A tyrosine, set in a strand between an arginine and a tryptophan that each lie two places away, was the landmark of this site on a YusW-like protein from Bacillaceae. The binder was a 68-residue miniprotein. All structures and binding effects described here were computed, not measured.

Target sequence: MRKLTIITFAVYLCLFTIRAEASTLQNSFSFKCMVVSNGIEHEWEFSSPNEFEVENGNVVEKGERAKKEVEALFQHLEVTEIARVEELVKKMDSFGYQNAERFELKWMDASGRLYTWVWDENDQ

Starting binder: QTVNAEPPPDPNDIADVSFVDGFYIVDVRGGPRLVIEDAEQLRQWAERPGLSPENRARIEAVIRRVEQ

Computed backbone of the complex, before any changes:
């Protein structure tokens, strides 16, 4: 009486339900996010392999602080090919950018596919 | 003033499929605009779960028109 085969089969069945999650930001070719919040434009940009930039109005930051903020935003947004633009805007709110007037996101994933999201309060 | 609440947009709700300046463009209502140069990559994308047969046919029709 061997129940080991049944347990092994059940584990394999559970593995088939593992969702393939989006890779980390570093597996993307590029990421560029913009929001206009309370009249101020904010931008976050990653270009492979290791270029990061954050703009807040006319102030531009690069280097390690920009990298940490861009990575935090990418993770917070949970960017995938099925992301809904209204949910992305809500996540910008919880990231600290309330009263969005416009939102733009461009993401080139690891396969080189380009996705663009655009949301404007005036088109709602 | 009050608008009936509607369910969230279907992530597979295709608003438009076109070919412009050498690129296939797929607009997902409430989602992203996808830009793909290669018809085979677009066909592979169209195999995604939950894409309706009608929307798959819309995509294929654009590919056929471009490739003829």
């Amino acid at each position: 009486m061997r129940k080991l085969t049944i347990i092994t089969f059940a584990v394999y069945l559970c593995l088939f339900t593992i969702r393939a999650e989006a890779s980390t930001l570093q597996n993307s070719f590029s990421f560029k996010c913009m929001v206009v919040s309370n009249g101020i434009e904010h931008e976050w940009e990653f270009s492979s392999p290791n270029e990061f930039e954050v703009e807040n109005g006319n102030v531009v930051e690069k280097g390690e602080r920009a990298k940490k903020e861009v990575e935090a935003l990418f993770q917070h947004l949970e960017v995938t090919e099925i992301a809904r633009v209204e949910e992305l805007v809500k996540k910008m709110d919880s990231f600290g950018y309330q009263n969005a007037e416009r939102f733009e996101l461009k993401w080139m994933d690891a396969s080189g596919r380009l996705y663009t999201w655009v949301w404007d309060e005036n088109d709602q | 003033q009050t608008v009936n609440a509607e369910p969230p947009p279907d992530p597979n709700d295709i608003a438009d499929v076109s070919f412009v300046d050498g690129f296939y463009i797929v607009d997902v209502r409430g989602g992203p605009r996808l830009v793909i140069e290669d018809a085979e990559q677009l066909r592979q994308w169209a195999e995604r779960p939950g894409l309706s047969p009608e929307n798959r046919a819309r995509i294929e029709a654009v590919i056929r028109r471009v490739e003829q």

In the starting model, the binder's third strand ran alongside that target strand, with backbone hydrogen bonds from Arg33 to target Thr116 and from Val35 to target Leu114. Binder Pro32 and Leu34 lay against the tyrosine, Tyr115, while the binder's loops reached target Arg84 and Val85.

## Binder Pro8 to leucine

The mutation p.Pro8Leu was predicted to diminish binding. This loop proline had no lasting contact with the target, so the contacts do not explain why the mutant could not be placed reliably.

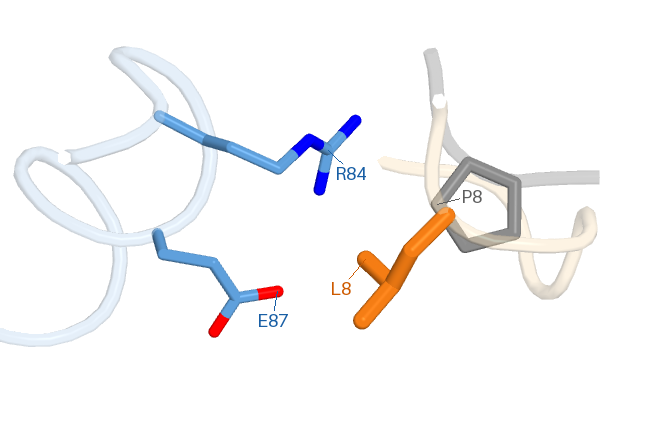
Binder p.Pro8Leu, with the old side chain gray, the new one orange, and target Arg84 and Glu87 blue. Dashes in these pictures mark polar contacts in a single prediction; the description keeps to bonds found in a majority of the models.

## Binder Pro9 to isoleucine

Next door, p.Pro9Ile was disfavored by the calculation. Proline had rested against target Arg84, whereas the mutant's binding mode was uncertain. The rigid ring may have shaped the loop for that contact.

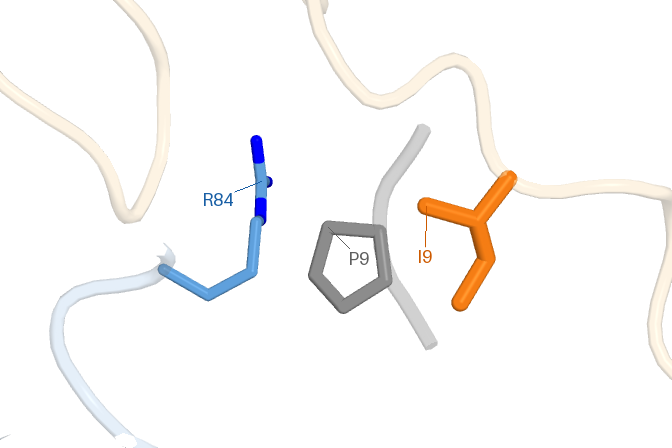
Binder p.Pro9Ile, overlaid on the earlier pose, with target Arg84.

## Binder Leu34 to tyrosine

With p.Leu34Tyr, the modelled interface deteriorated sharply. Leucine had reached from the third strand to target Tyr115, and the mutant found no convincing fit. A larger ring with a polar tip probably suited that space poorly.

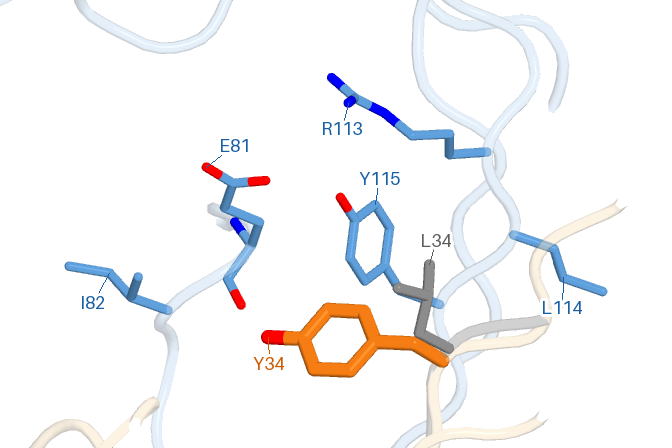
Binder p.Leu34Tyr, overlaid on the earlier pose, with target Arg113, Leu114 and Tyr115.

## Binder Asp10 to glutamate

Predicted binding was essentially unchanged by p.Asp10Glu, which was not kept. Both acidic side chains only grazed target Arg84 from the loop, so the extra methylene apparently offered little.

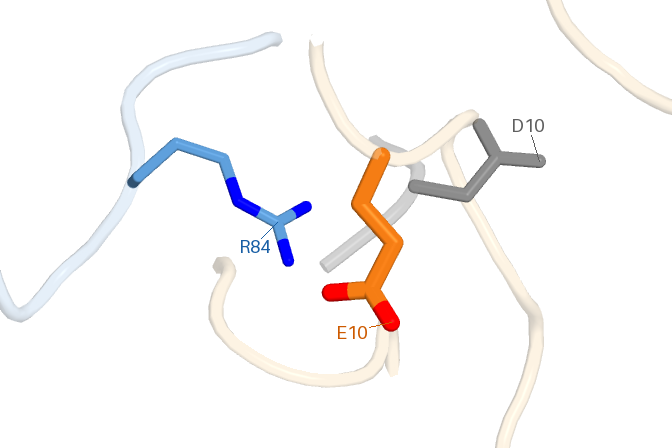
Binder p.Asp10Glu beside target Arg84.

## Binder Gly30 to isoleucine

The p.Gly30Ile mutant was a much poorer predicted binder. The loop glycine's backbone had hydrogen-bonded to target Arg84 and Val85; with isoleucine, no dependable complex emerged. A branched side chain may have prevented the close approach or backbone angles those bonds needed.

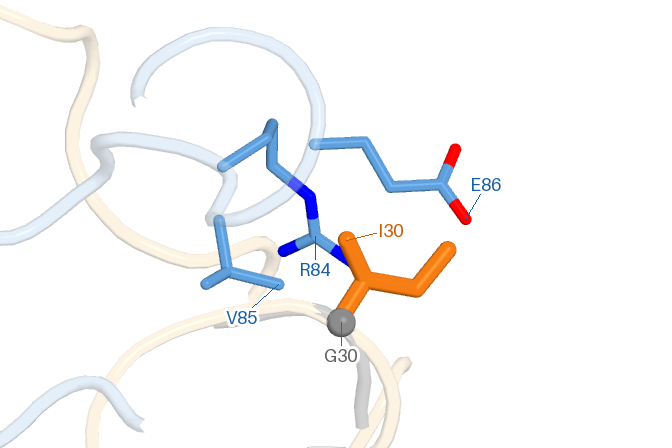
Binder p.Gly30Ile, overlaid on the earlier pose, with target Arg84, Val85 and Glu86.

## Binder Gly31 to asparagine

The calculation strongly disfavored p.Gly31Asn. At the start of the third strand, glycine had just brushed target Ala83, Arg84, Val85 and Trp117. The mutant's placement was uncertain, perhaps because there was little room for a side chain.

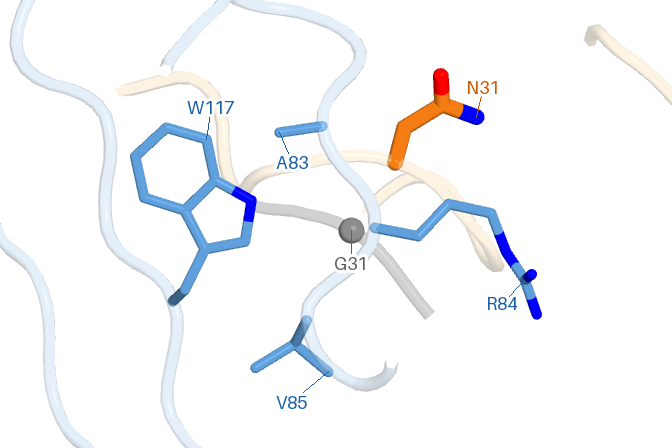
Binder p.Gly31Asn with target Ala83, Arg84, Val85 and Trp117.

## Binder Arg48 to serine

The modelled interface deteriorated with p.Arg48Ser. This loop arginine had only skimmed target Glu81 and Ile82, yet serine left the complex poorly defined. Losing a positive charge near the glutamate may have mattered.

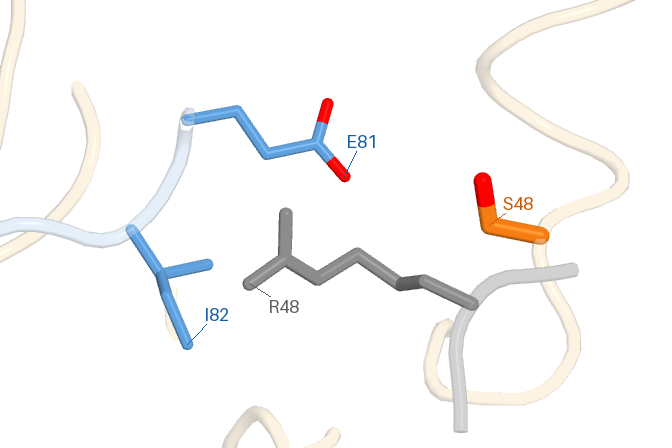
Binder p.Arg48Ser with target Glu81 and Ile82.

## Binder Val35 to threonine

The mutation p.Val35Thr was predicted to boost binding greatly, and this mutant replaced the starting design as the running best. Like valine, threonine lay against target Leu114 and shared a backbone hydrogen bond with it, so these contacts do not explain the gain. Possibly the hydroxyl suited a partly exposed position while the branched shape still supported the strand.

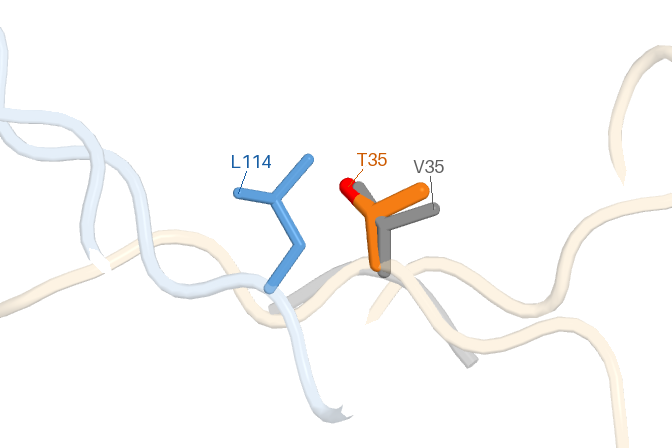
Binder p.Val35Thr beside target Leu114.

## Binder Leu34 to lysine

Made on the Thr35 background, p.Leu34Lys gave a far poorer predicted binder. Leucine had nestled against both Arg113 and Tyr115 of the target in the running best, but the mutant had no reliable orientation. Lysine likely spoiled that hydrophobic fit and brought a like charge near the arginine.

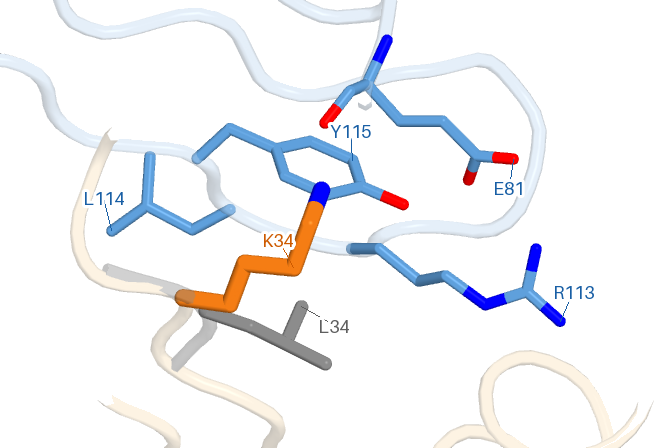
Binder p.Leu34Lys, overlaid on the earlier pose, with target Glu81, Arg113 and Tyr115.

## Binder Trp45 to phenylalanine

In the first helix, p.Trp45Phe was predicted to diminish binding severely. Tryptophan had hydrogen-bonded to target Glu81 and Tyr115 and leaned on Arg113. The mutant could not be positioned with confidence, plausibly because phenylalanine is smaller and lacks the indole NH.

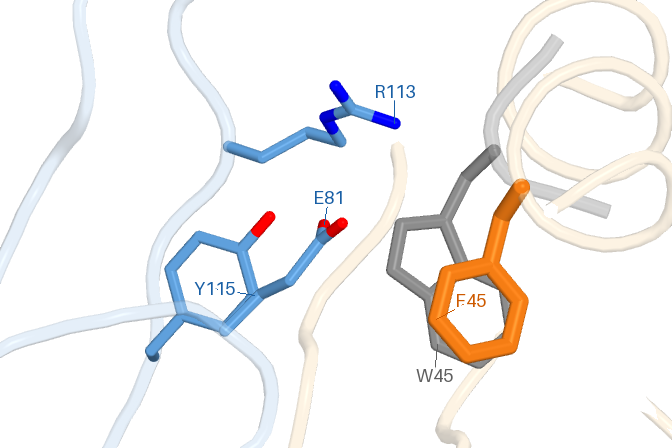
Binder p.Trp45Phe with target Glu81, Arg113 and Tyr115.

## Binder Pro32 to glycine

With p.Pro32Gly, the modelled interface deteriorated badly. The strand proline had sat against target Tyr115 and Trp117, and without it the arrangement was unresolved. Glycine presumably gave up both backbone rigidity and a nonpolar surface suited to aromatic rings.

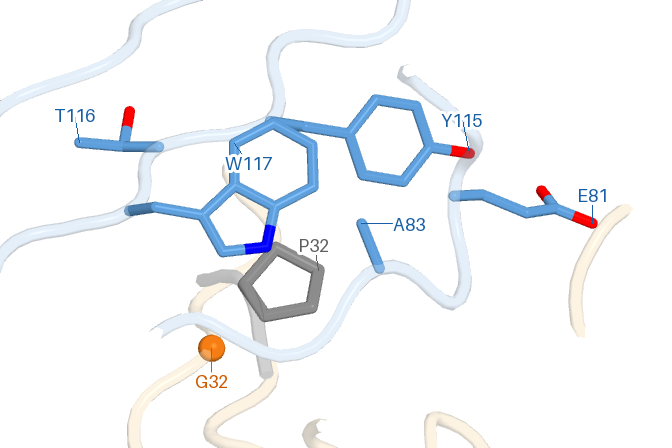
Binder p.Pro32Gly, overlaid on the earlier pose, with target Tyr115, Thr116 and Trp117.

## Binder Gln41 to tyrosine

The helix mutation p.Gln41Tyr was heavily disfavored by the calculation. Glutamine had hydrogen-bonded to the backbone of target Ser111, whereas tyrosine made only glancing contact with Ser111 and Arg113. The stiff ring apparently could not reproduce the flexible amide's geometry.

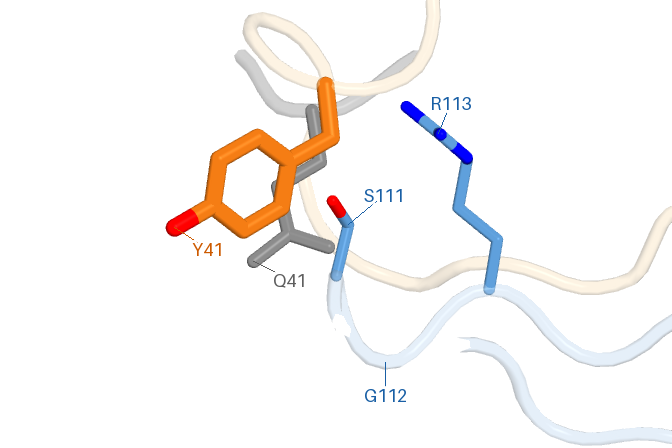
Binder p.Gln41Tyr with target Ser111, Gly112 and Arg113.

## Binder Trp45 to methionine

The p.Trp45Met mutant was a much poorer predicted binder. Tryptophan's contacts with target Glu81, Arg113 and Tyr115 gave way to an ill-defined complex. Together with the phenylalanine result, this suggested that hydrophobicity alone was not enough here.

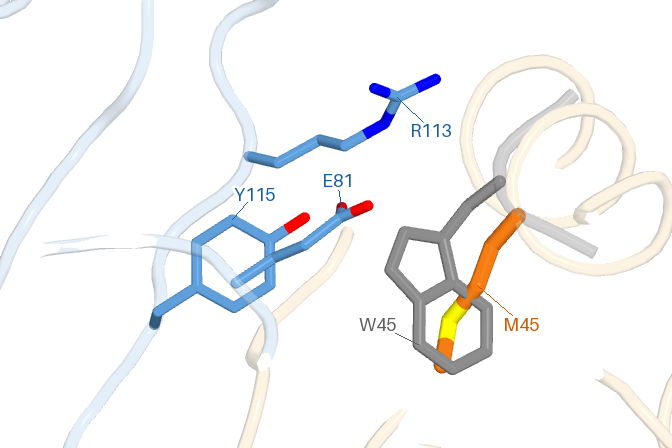
Binder p.Trp45Met, overlaid on the earlier pose, with target Glu81, Arg113 and Tyr115.

## Binder Arg48 to lysine

The mutation p.Arg48Lys left predicted binding about level and was not carried forward. In the running best, arginine lay along target Glu81 and formed a salt bridge with it. Lysine kept the bridge, which seemed sufficient, although that packing was lost, as was binder Pro11's contact with target Ile82.

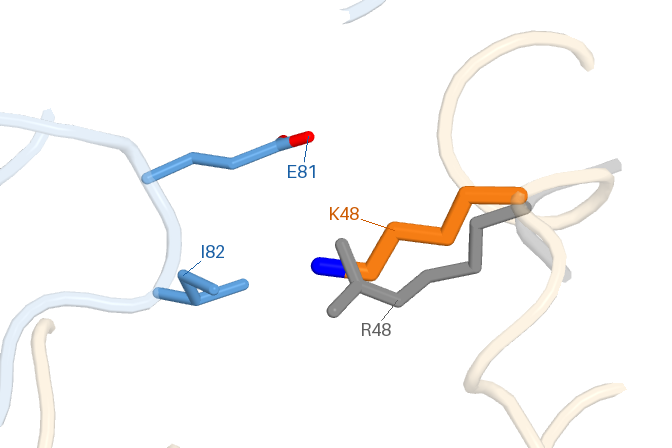
Binder p.Arg48Lys, with the earlier binder overlaid on the new pose, near target Glu81 and Ile82.

## Binder Arg48 to histidine

The mutation p.Arg48His was predicted to diminish binding greatly. Histidine scarcely reached target Glu81, losing the salt bridge, and the backbone hydrogen bond from binder Arg29 to target Arg84 also disappeared. Like serine, the shorter, mostly neutral histidine probably lacked the necessary reach and charge.

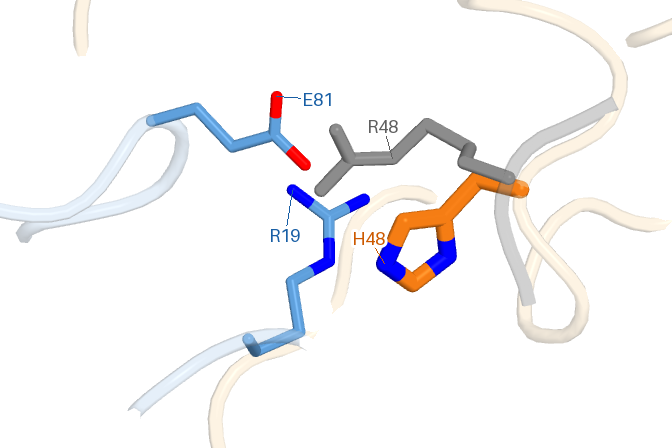
Binder p.Arg48His, with the earlier binder overlaid on the new pose, near target Arg19 and Glu81.

## Binder Arg33 to histidine

The calculation disfavored p.Arg33His. Histidine preserved the strand's backbone hydrogen bond with target Thr116 and even added packing against it, so the contacts leave this decline unexplained.

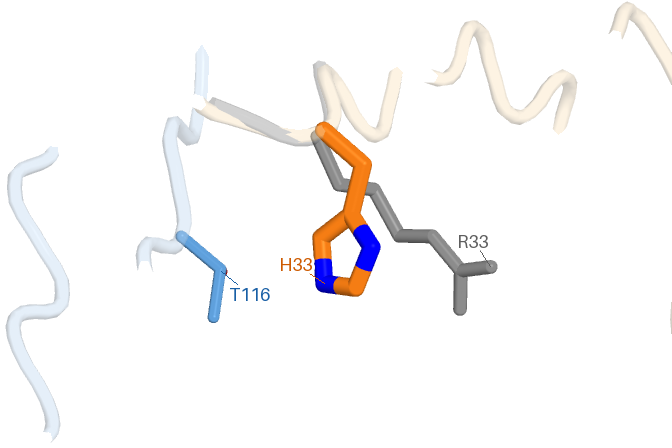
Binder p.Arg33His beside target Thr116.

## Binder Ile36 to valine

With p.Ile36Val, the modelled interface improved substantially, and the mutant became the running best. Both residues pressed against target Arg113 from the third strand. Removing one carbon may have eased the fit, though the contact itself offered no clear reason.

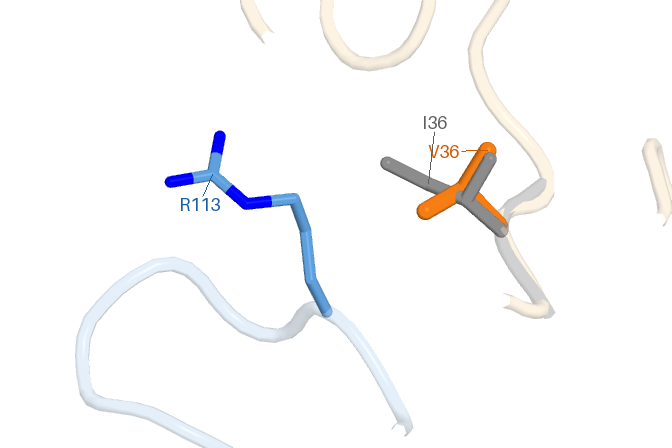
Binder p.Ile36Val beside target Arg113.

## The resulting binder

The best design overall carried p.Val35Thr + p.Ile36Val. It was a far better predicted binder than the start, with a confidently modelled interface.

Final binder: QTVNAEPPPDPNDIADVSFVDGFYIVDVRGGPRLTVEDAEQLRQWAERPGLSPENRARIEAVIRRVEQ

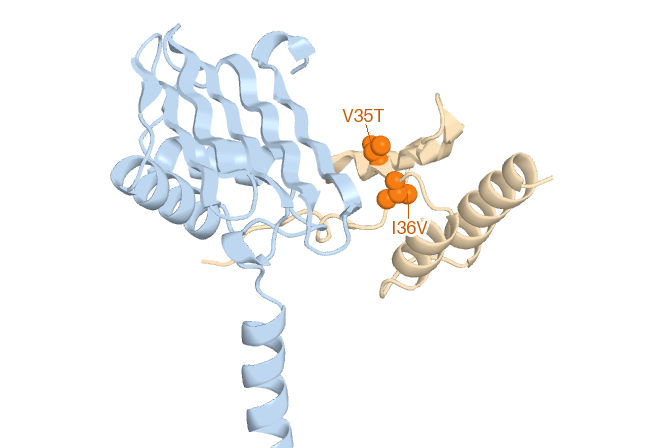
The final complex, with the target pale blue, the binder pale orange, and the side chains from p.Val35Thr + p.Ile36Val as orange spheres.

The predictions favored a binder strand paired with target Leu114 and Thr116 through the backbone of positions 35 and 33. Along that strand, they preferred nonpolar Pro32 and Leu34 against target Tyr115, arginine over histidine at 33, and the small, branched Thr35 and Val36. Around it, they favored Pro9 against target Arg84, the Gln41 amide at target Ser111, and a long, positive side chain at 48 facing target Glu81. Binder Trp45 still lay against target Arg113 and Tyr115 in the final model, without its earlier hydrogen bonds, so its broad ring may matter as much as its NH.

By these calculations, the changes to avoid were adding bulk at binder Gly30 or Gly31, replacing the prolines at 8, 9 or 32, putting an aromatic or positive residue at 34, swapping the amide at 41 for a ring, shrinking Trp45, and removing the charge at 48.